Mutating an antibody Fv against a Bacteroidota Se/S carrier-like protein

The starting design was an antibody Fv that sat against a largely helical patch of its target, a putative Se/S carrier protein-like domain-containing protein from Bacteroidota. Every structure and binding outcome described here was predicted by computation, and none was measured.

Target sequence: MEQFNTIVLFGQLADLMEAETICLEKGYRYQIEPVPTWLTAGCGMCLALQNVECPGLEVELRKHAMQYRIESRR

Starting design: VH: QVQLKQSGPGLVQPSQSLSITCTVSGFSLSKYVIHWVRQSPGKGLEWLGVIFLSGIAYYNTPFTSRLSINKDNSKSQVFFKMNSLQSNDTAIYYCARLVTLSSGSYDYWGQGTLVTVSA VL: DILLTQSPVILSVSPGERVSFSCRASQSIGNNLHWYQQRTNGSPRLLIKYASNLESGIPSRFSGSGSGTDFTLSINSVESEDIADYYCQQRMNDPPTFGAGTKLELK

A model of the two together, with the target as the first chain:
């Protein structure tokens, strides 16, 4: 029932899996979802989380030199 | 020590289902991702899918309609099920662990499960 | 899908010779190219990760090089236990894909 309005897109499945690990370690609530039909990415799955946690996740993603895109759920 | 042990070989009739259990030891499924790969004479090594730490599965596109991967972290088991097998699904099926994809990762593989789909 | 083309299909060599395996990607994959060894009746065994990083426990006679689209696995002095099939793999984009393999055999 929770709305996870931040969508994080990755080019690689490997990076999505690393991002999932970060969310678990940091205690961020998240879901793994198919990439929305109106978006495209190199990986067919994406990470959804709450807006308030996105800045913290981005710090961790940049530490690992990961490429990602942030989108809002429509 | 890290081990992945797969259920034994199988003979499957056409259009029936395949089930393989991968039992892991030496690590926790709450921390490590398991993926599935098969090897056949016709297509070689072929990635089938992965189960994320969250328990959500992601499948290679050709298998999306007939493949189901689940796990039980408390039992250290990953369950692979594929429906509607045909003769070209004859292959050795592997479960494998990826530790981390950014640094120092290990790949550990199960012993493989030979699956023969009768003609 | 990213296609990995391995060549040659079969390498026939004598013990002690240097041998090289080629893997070519259909588009740039940076250094996201990994090499596996598979002996008869065995499971794949990781040799090289990220193009050039030797996996722990793998003999130093194995080495990897390349980036972008062209990659090479080398054995600087082949030993009899190196008789196997060798596969390259990319995990840059999904799905992860493998080359068709190169068989190493002794003359």
């Amino acid at each position: 029932m929770e709305q996870f309005n931040t969508i994080v897109l990755f080019g690689q499945l490997a990076d999505l899996m690393e991002a999932e690990t970060i969310c678990l370690e940091k205690g961020y609530r998240y879901q793994i979802e198919p990439v929305p039909t109106w978006l495209t990415a190199g990986c067919g799955m994406c990470l959804a989380l709450q807006n308030v946690e996105c800045p913290g996740l981005e710090v961790e993603l940049r530490k690992h030199a990961m490429q990602y895109r942030i989108e809002s759920r429509r | 020590q890290v081990q992945l042990k797969q259920s034994g070989p199988g003979l499957v009739q056409p259009s029936q289902s395949l089930s393989i259990t991968c039992t892991v030891s030496g690590f926790s499924l709450s921390k490590y991702v398991i993926h599935w790969v098969r090897q056949s004479p016709g297509k070689g090594l072929e990635w089938l899918g992965v189960i994320f730490l969250s328990g959500i599965a992601y499948y290679n596109t050709p298998f999306t309609s007939r493949l189901s991967i689940n796990k039980d972290n408390s039992k250290s088991q990953v369950f692979f099920k594929m429906n509607s097998l045909q003769s070209n699904d004859t292959a050795i099926y592997y479960c494998a662990r990826l530790v981390t994809l950014s640094s120092g990762s290990y790949d550990y593989w199960g012993q493989g499960t030979l699956v023969t789909v009768s003609a | 899908d990213i296609l990995l083309t391995q060549s040659p299909v079969i390498l026939s060599v004598s013990p002690g010779e240097r041998v090289s395996f080629s893997c070519r990607a259909s588009q740039s994959i940076g250094n996201n190219l990994h090499w596996y060894q598979q002996r008869t009746n065995g499971s794949p065994r990781l040799l090289i990760k990220y193009a050039s990083n030797l996996e722990s426990g793998i003999p130093s006679r194995f080495s990897g090089s390349g980036s972008g689209t062209d990659f090479t696995l080398s054995i600087n002095s082949v030993e009899s236990e190196d008789i196997a099939d060798y596969y390259c793999q990319q995990r840059m984009n999904d799905p992860p894909t493998f080359g068709a393999g190169t068989k190493l055999e002794l003359k």

Numbering runs sequentially along each chain, without an antibody scheme, and antibody residues are marked heavy or light.

Most of the contact came from CDR-H2. Heavy F52 lay across target L13, L16, M17, E20 and I32, heavy L53 and S54 hydrogen-bonded to target E20, and heavy I56 and Y58 reached the strand residues I32 and M45 of the target. Heavy V33 met target M17, and heavy W47 in the framework met target L13. Light N32 and M92 sat by target Q12, and light D94 by target C43.

The first mutant, heavy S54R+I56F+A57I, sent computed binding sharply down from the starting design, which served as the initial reference. Heavy S54 had bonded to target E20 and touched Y30, heavy I56 had rested on target I32, and heavy A57 had no steady partner. The mutant could not be placed reliably, and the loss could not be assigned to any one mutation.

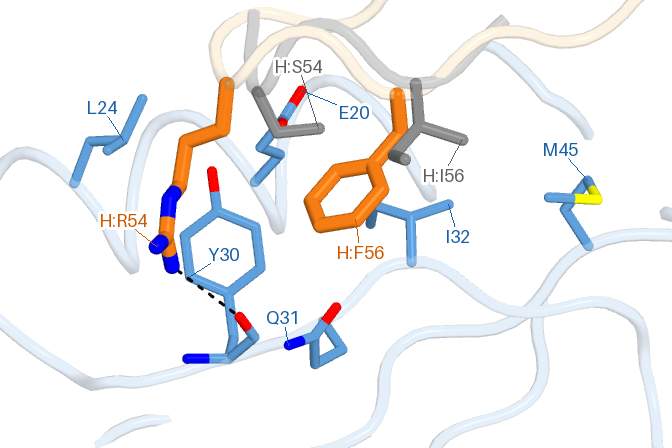
Heavy S54R and I56F near target E20, Y30 and I32, with old side chains gray, new ones orange and target residues blue. Here and below, any dashes link polar atoms that lie close in one sampled model; only those that persist from model to model count as bonds in the text.

With heavy Y58L, computed binding fell steeply. The tyrosine had lain against target L13 and M45 while hydrogen-bonding to the backbone of G44. No dependable pose emerged with leucine, which suggested that a shorter, purely hydrophobic side chain could not do both jobs.

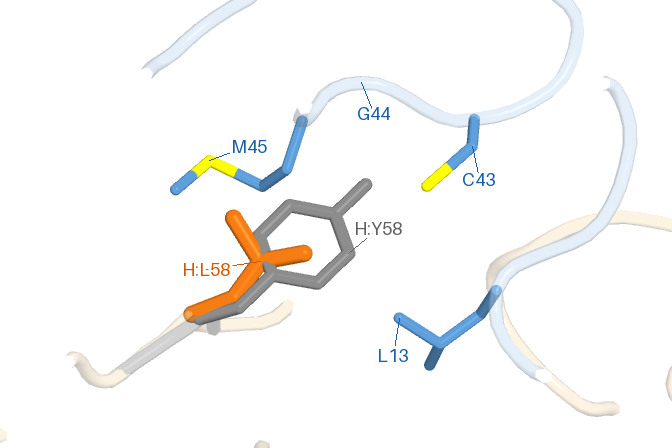
Heavy Y58L overlaid on the reference pose, beside target L13, G44 and M45.

Heavy Y58D also took computed binding far down. Its placement was uncertain too. Aspartate can form hydrogen bonds, but it probably lacked the reach, and its charge would be a poor substitute for a ring beside target L13 and M45.

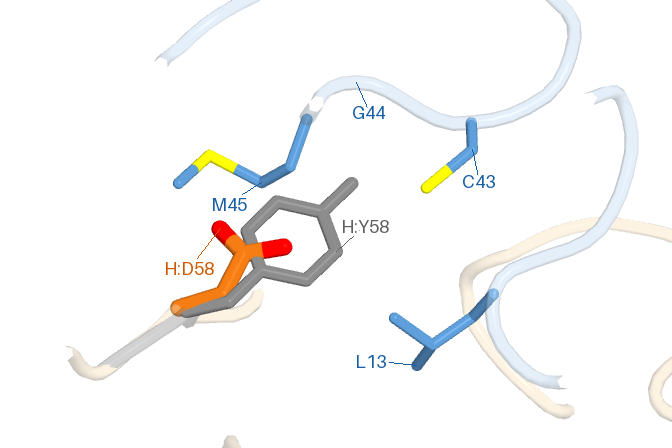
Heavy Y58D overlaid on the reference pose, beside target L13, G44 and M45.

Heavy S54R alone left computed binding about level, and the reference stayed. Arginine kept the backbone hydrogen bond to target E20 and the contact with Y30, trading the serine's side-chain bond to E20 for one to the Y30 backbone. The first mutant's loss therefore probably involved heavy I56F, A57I or the combination.

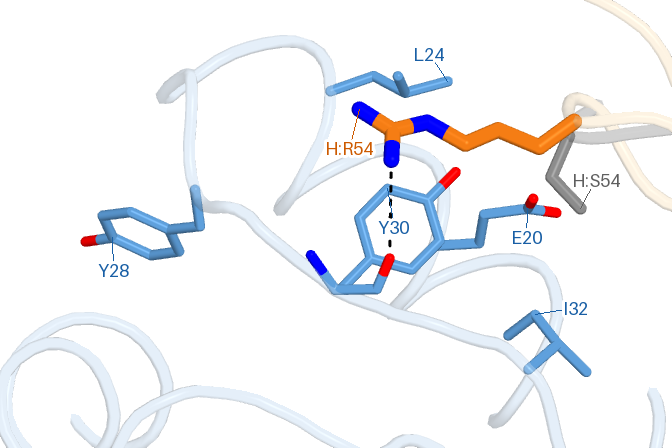
Heavy S54R with target E20, L24 and Y30.

Heavy L53R brought a large drop in computed binding. Leucine had nestled against E20, T21 and L24 on the target helix, with its backbone bonded to E20. Losing that nonpolar fit may have mattered, but the mutant gave no trustworthy pose in which to check.

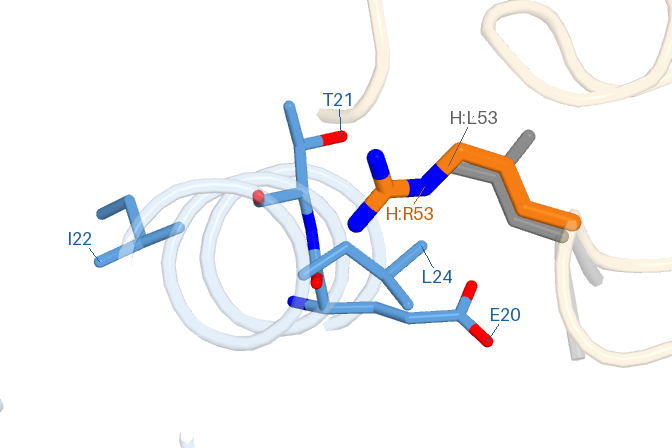
Heavy L53R overlaid on the reference pose, near target E20, T21 and L24.

With heavy L101R, in CDR-H3, computed binding went up. Leucine had only grazed target E18, whereas arginine formed a salt bridge with target E25. A long, positive side chain plausibly suited this acidic stretch better. The mutant became the reference, and the arginine was carried forward.

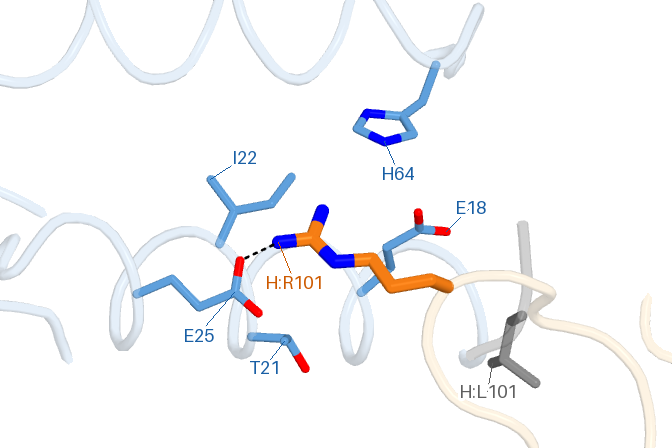
Heavy L101R near target E18, T21 and E25, with the earlier binder overlaid on the mutant's pose.

Light M92G, in CDR-L3, lowered computed binding. Methionine had brushed target G11 and Q12 in the reference, and glycine made a backbone hydrogen bond to Q12 instead. The extra flexibility of glycine may have cost more than that bond returned.

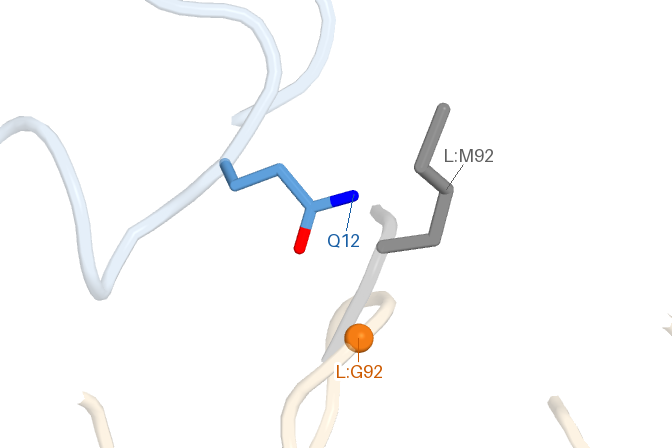
Light M92G beside target Q12.

For heavy V33L+L53R+S103R, computed binding went down. Heavy L33 still touched target M17. Heavy R53 kept the leucine's contacts and added a salt bridge to target E20 and a hydrogen bond to T21. Heavy R103, replacing a serine with no steady partner, met target A14 and paired with D15. Elsewhere, heavy S102 reached target M17 and light D94 bonded to the backbone of target A14. These gains did not explain the decline, though they showed that arginine at heavy 53 could be accommodated in this background.

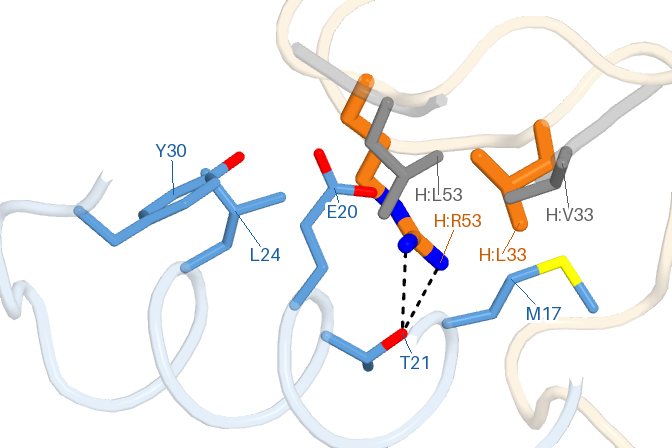
Heavy L53R and V33L with target M17, E20, T21 and L24.

Heavy G104R drove computed binding far down. Glycine had made only glancing contact with target A14, while arginine pressed against it and formed a salt bridge with D15. The contacts alone did not account for the loss; perhaps CDR-H3 needed the small size or backbone freedom of glycine here.

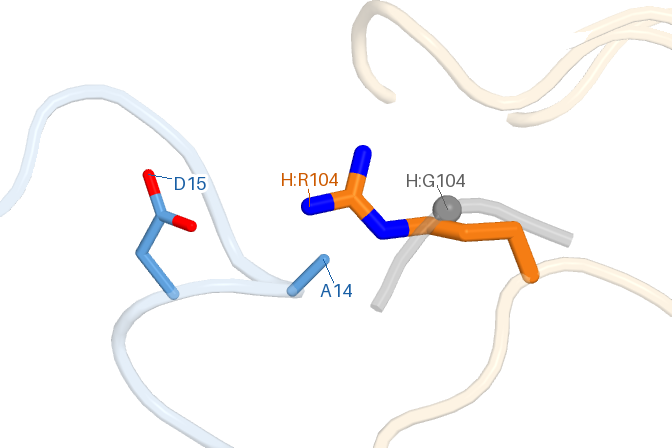
Heavy G104R beside target A14 and D15.

With heavy I56V+L98F and light M92E together, computed binding rose sharply. Heavy I56 had only skimmed target I32 and M45 in the reference, and the smaller valine settled onto I32. Heavy L98 had touched target M17, and phenylalanine covered both A14 and M17. Light E92 replaced the methionine's faint contacts with a hydrogen bond to target Q12, and heavy V50 came into contact with target L13. A closer hydrophobic fit with a polar partner for the glutamine was a plausible explanation, but no mutation was tested alone. All three passed into the new reference.

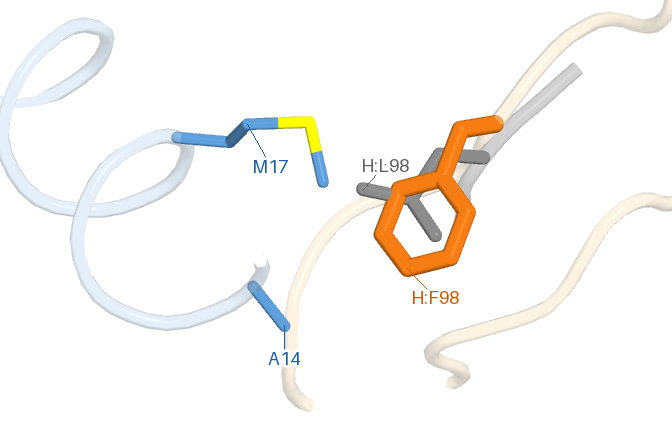
Heavy L98F with target A14 and M17.

Heavy Y58R cut computed binding severely. Arginine still lay against target M45 and bonded to the backbone of C43, but the contacts with target L13 and G44, including the hydrogen bond, were gone. Taken with leucine and aspartate, this suggested that the site favored the tyrosine's particular pairing of a flat ring and a hydroxyl.

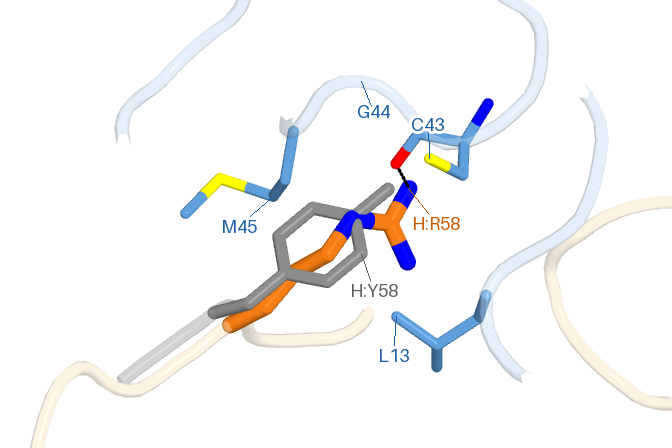
Heavy Y58R among target L13, C43, G44 and M45.

Heavy F52M+Y58D+F98L put computed binding far below the reference. It removed three aromatic rings that together had covered the target from A14 and M17 across to I32 and M45, and the Fv no longer had a well-defined position. Heavy Y58D had been very damaging alone and might have sufficed, so little could be concluded about the other two.

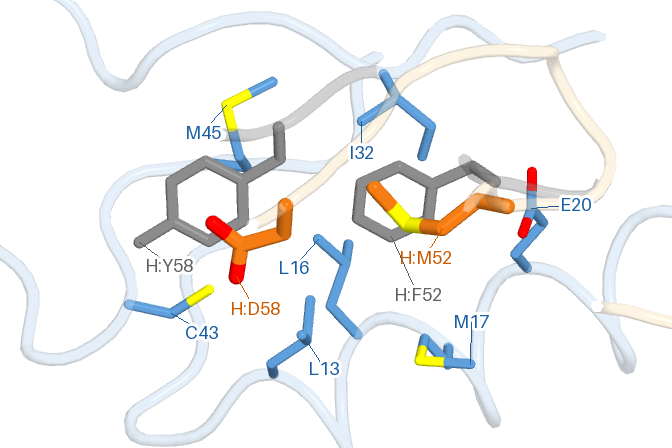
Heavy F52M and Y58D with target L13, M17, I32 and M45.

For heavy H35F+F52M with light R91I, computed binding dropped a long way. Heavy F35 lost the histidine's contact with target M17, and heavy M52 kept most of the phenylalanine's partners but lost target L13. Light I91, like the arginine, hardly reached target Q12. Light D94 gained hydrogen bonds to the backbone of target G42 and G44, while heavy V50 left target L13 and light E92 lost its bond to target Q12. Poorer coverage of target L13 and M17 was a likely contributor, though no single mutation could be blamed.

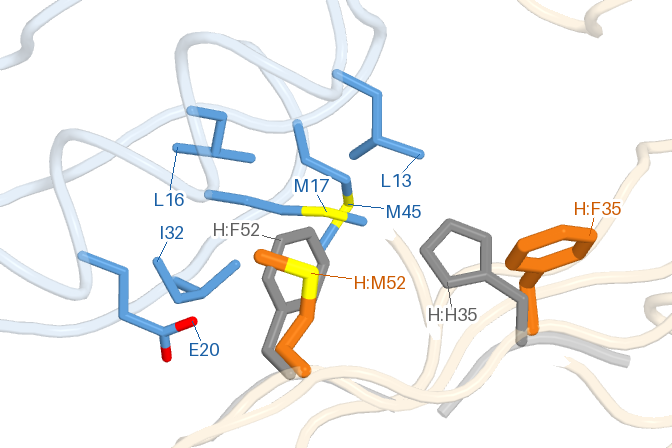
Heavy F52M and H35F with target L13, L16, M17 and I32.

Heavy S30T made no appreciable difference to computed binding and was not kept. Serine and threonine both just brushed target L24, as might be expected of a conservative change in CDR-H1 at the rim of the interface.

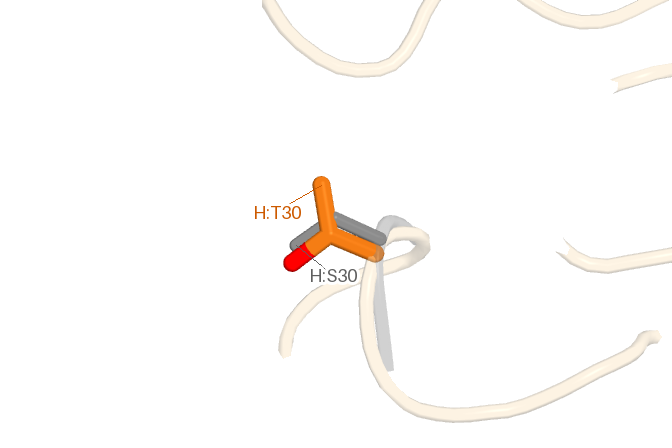
Heavy S30T, with no target residue close enough to be drawn.

After heavy T100V, computed binding held roughly steady. Threonine had lightly touched target E18 and T21, and the similarly shaped valine sat more firmly against M17 and E18. The closer contact brought no evident benefit, and the reference stood.

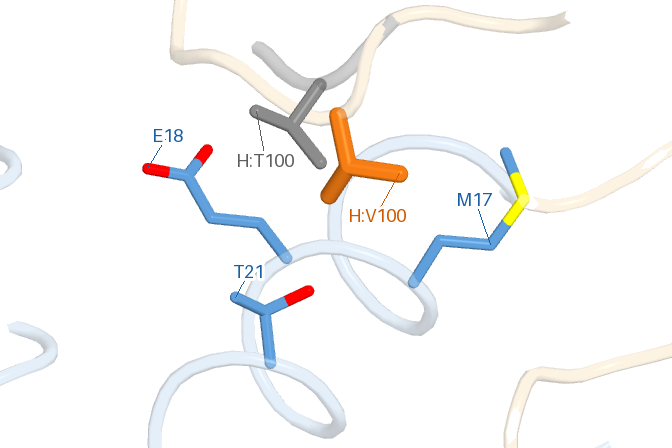
Heavy T100V near target M17, E18 and T21.

The best design overall carried heavy I56V+L98F+L101R and light M92E. Its computed binding was far above that of the start, and its interface was predicted with confidence.

Final design: VH: QVQLKQSGPGLVQPSQSLSITCTVSGFSLSKYVIHWVRQSPGKGLEWLGVIFLSGVAYYNTPFTSRLSINKDNSKSQVFFKMNSLQSNDTAIYYCARFVTRSSGSYDYWGQGTLVTVSA VL: DILLTQSPVILSVSPGERVSFSCRASQSIGNNLHWYQQRTNGSPRLLIKYASNLESGIPSRFSGSGSGTDFTLSINSVESEDIADYYCQQRENDPPTFGAGTKLELK

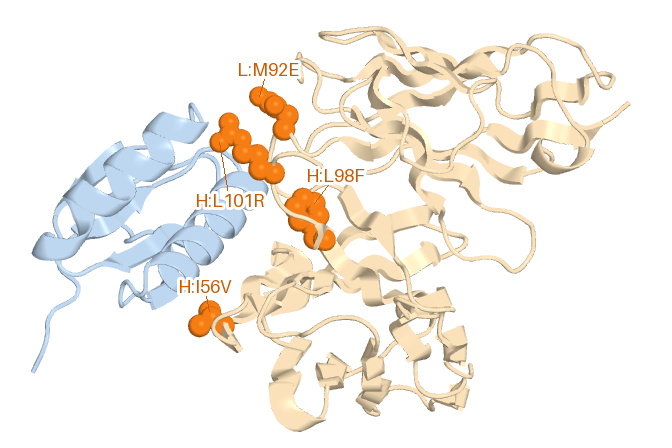
The whole final complex, with the target pale blue, the binder pale orange and side chains that differ from the start as orange spheres.

The predictions favored a binder that covered target L13 and M17 with aromatic and other mostly nonpolar side chains. Heavy F52 spanned both, heavy W47 and V50 flanked the leucine, and heavy V33, H35 and F98 surrounded the methionine. The clearest preference was for tyrosine at heavy 58, joining target L13 and M45 to the G44 backbone. Leucine suited heavy 53, whose backbone, with that of heavy 54, held target E20.

Around this core, the predictions favored arginine at heavy 101. In the final model it paired with target D15 and touched E18, rather than bridging to E25, so the acidic surface may have mattered more than any one partner. Valine at heavy 56, phenylalanine at heavy 98 and glutamate at light 92 were supported as a set, while heavy 30, 54 and 100 tolerated the mutations tried. The changes to avoid were replacing heavy Y58, thinning the cover over target L13 and M17, putting glycine at light 92, and adding arginine at heavy 53 or 104, where even mutants with new salt bridges had lower computed binding.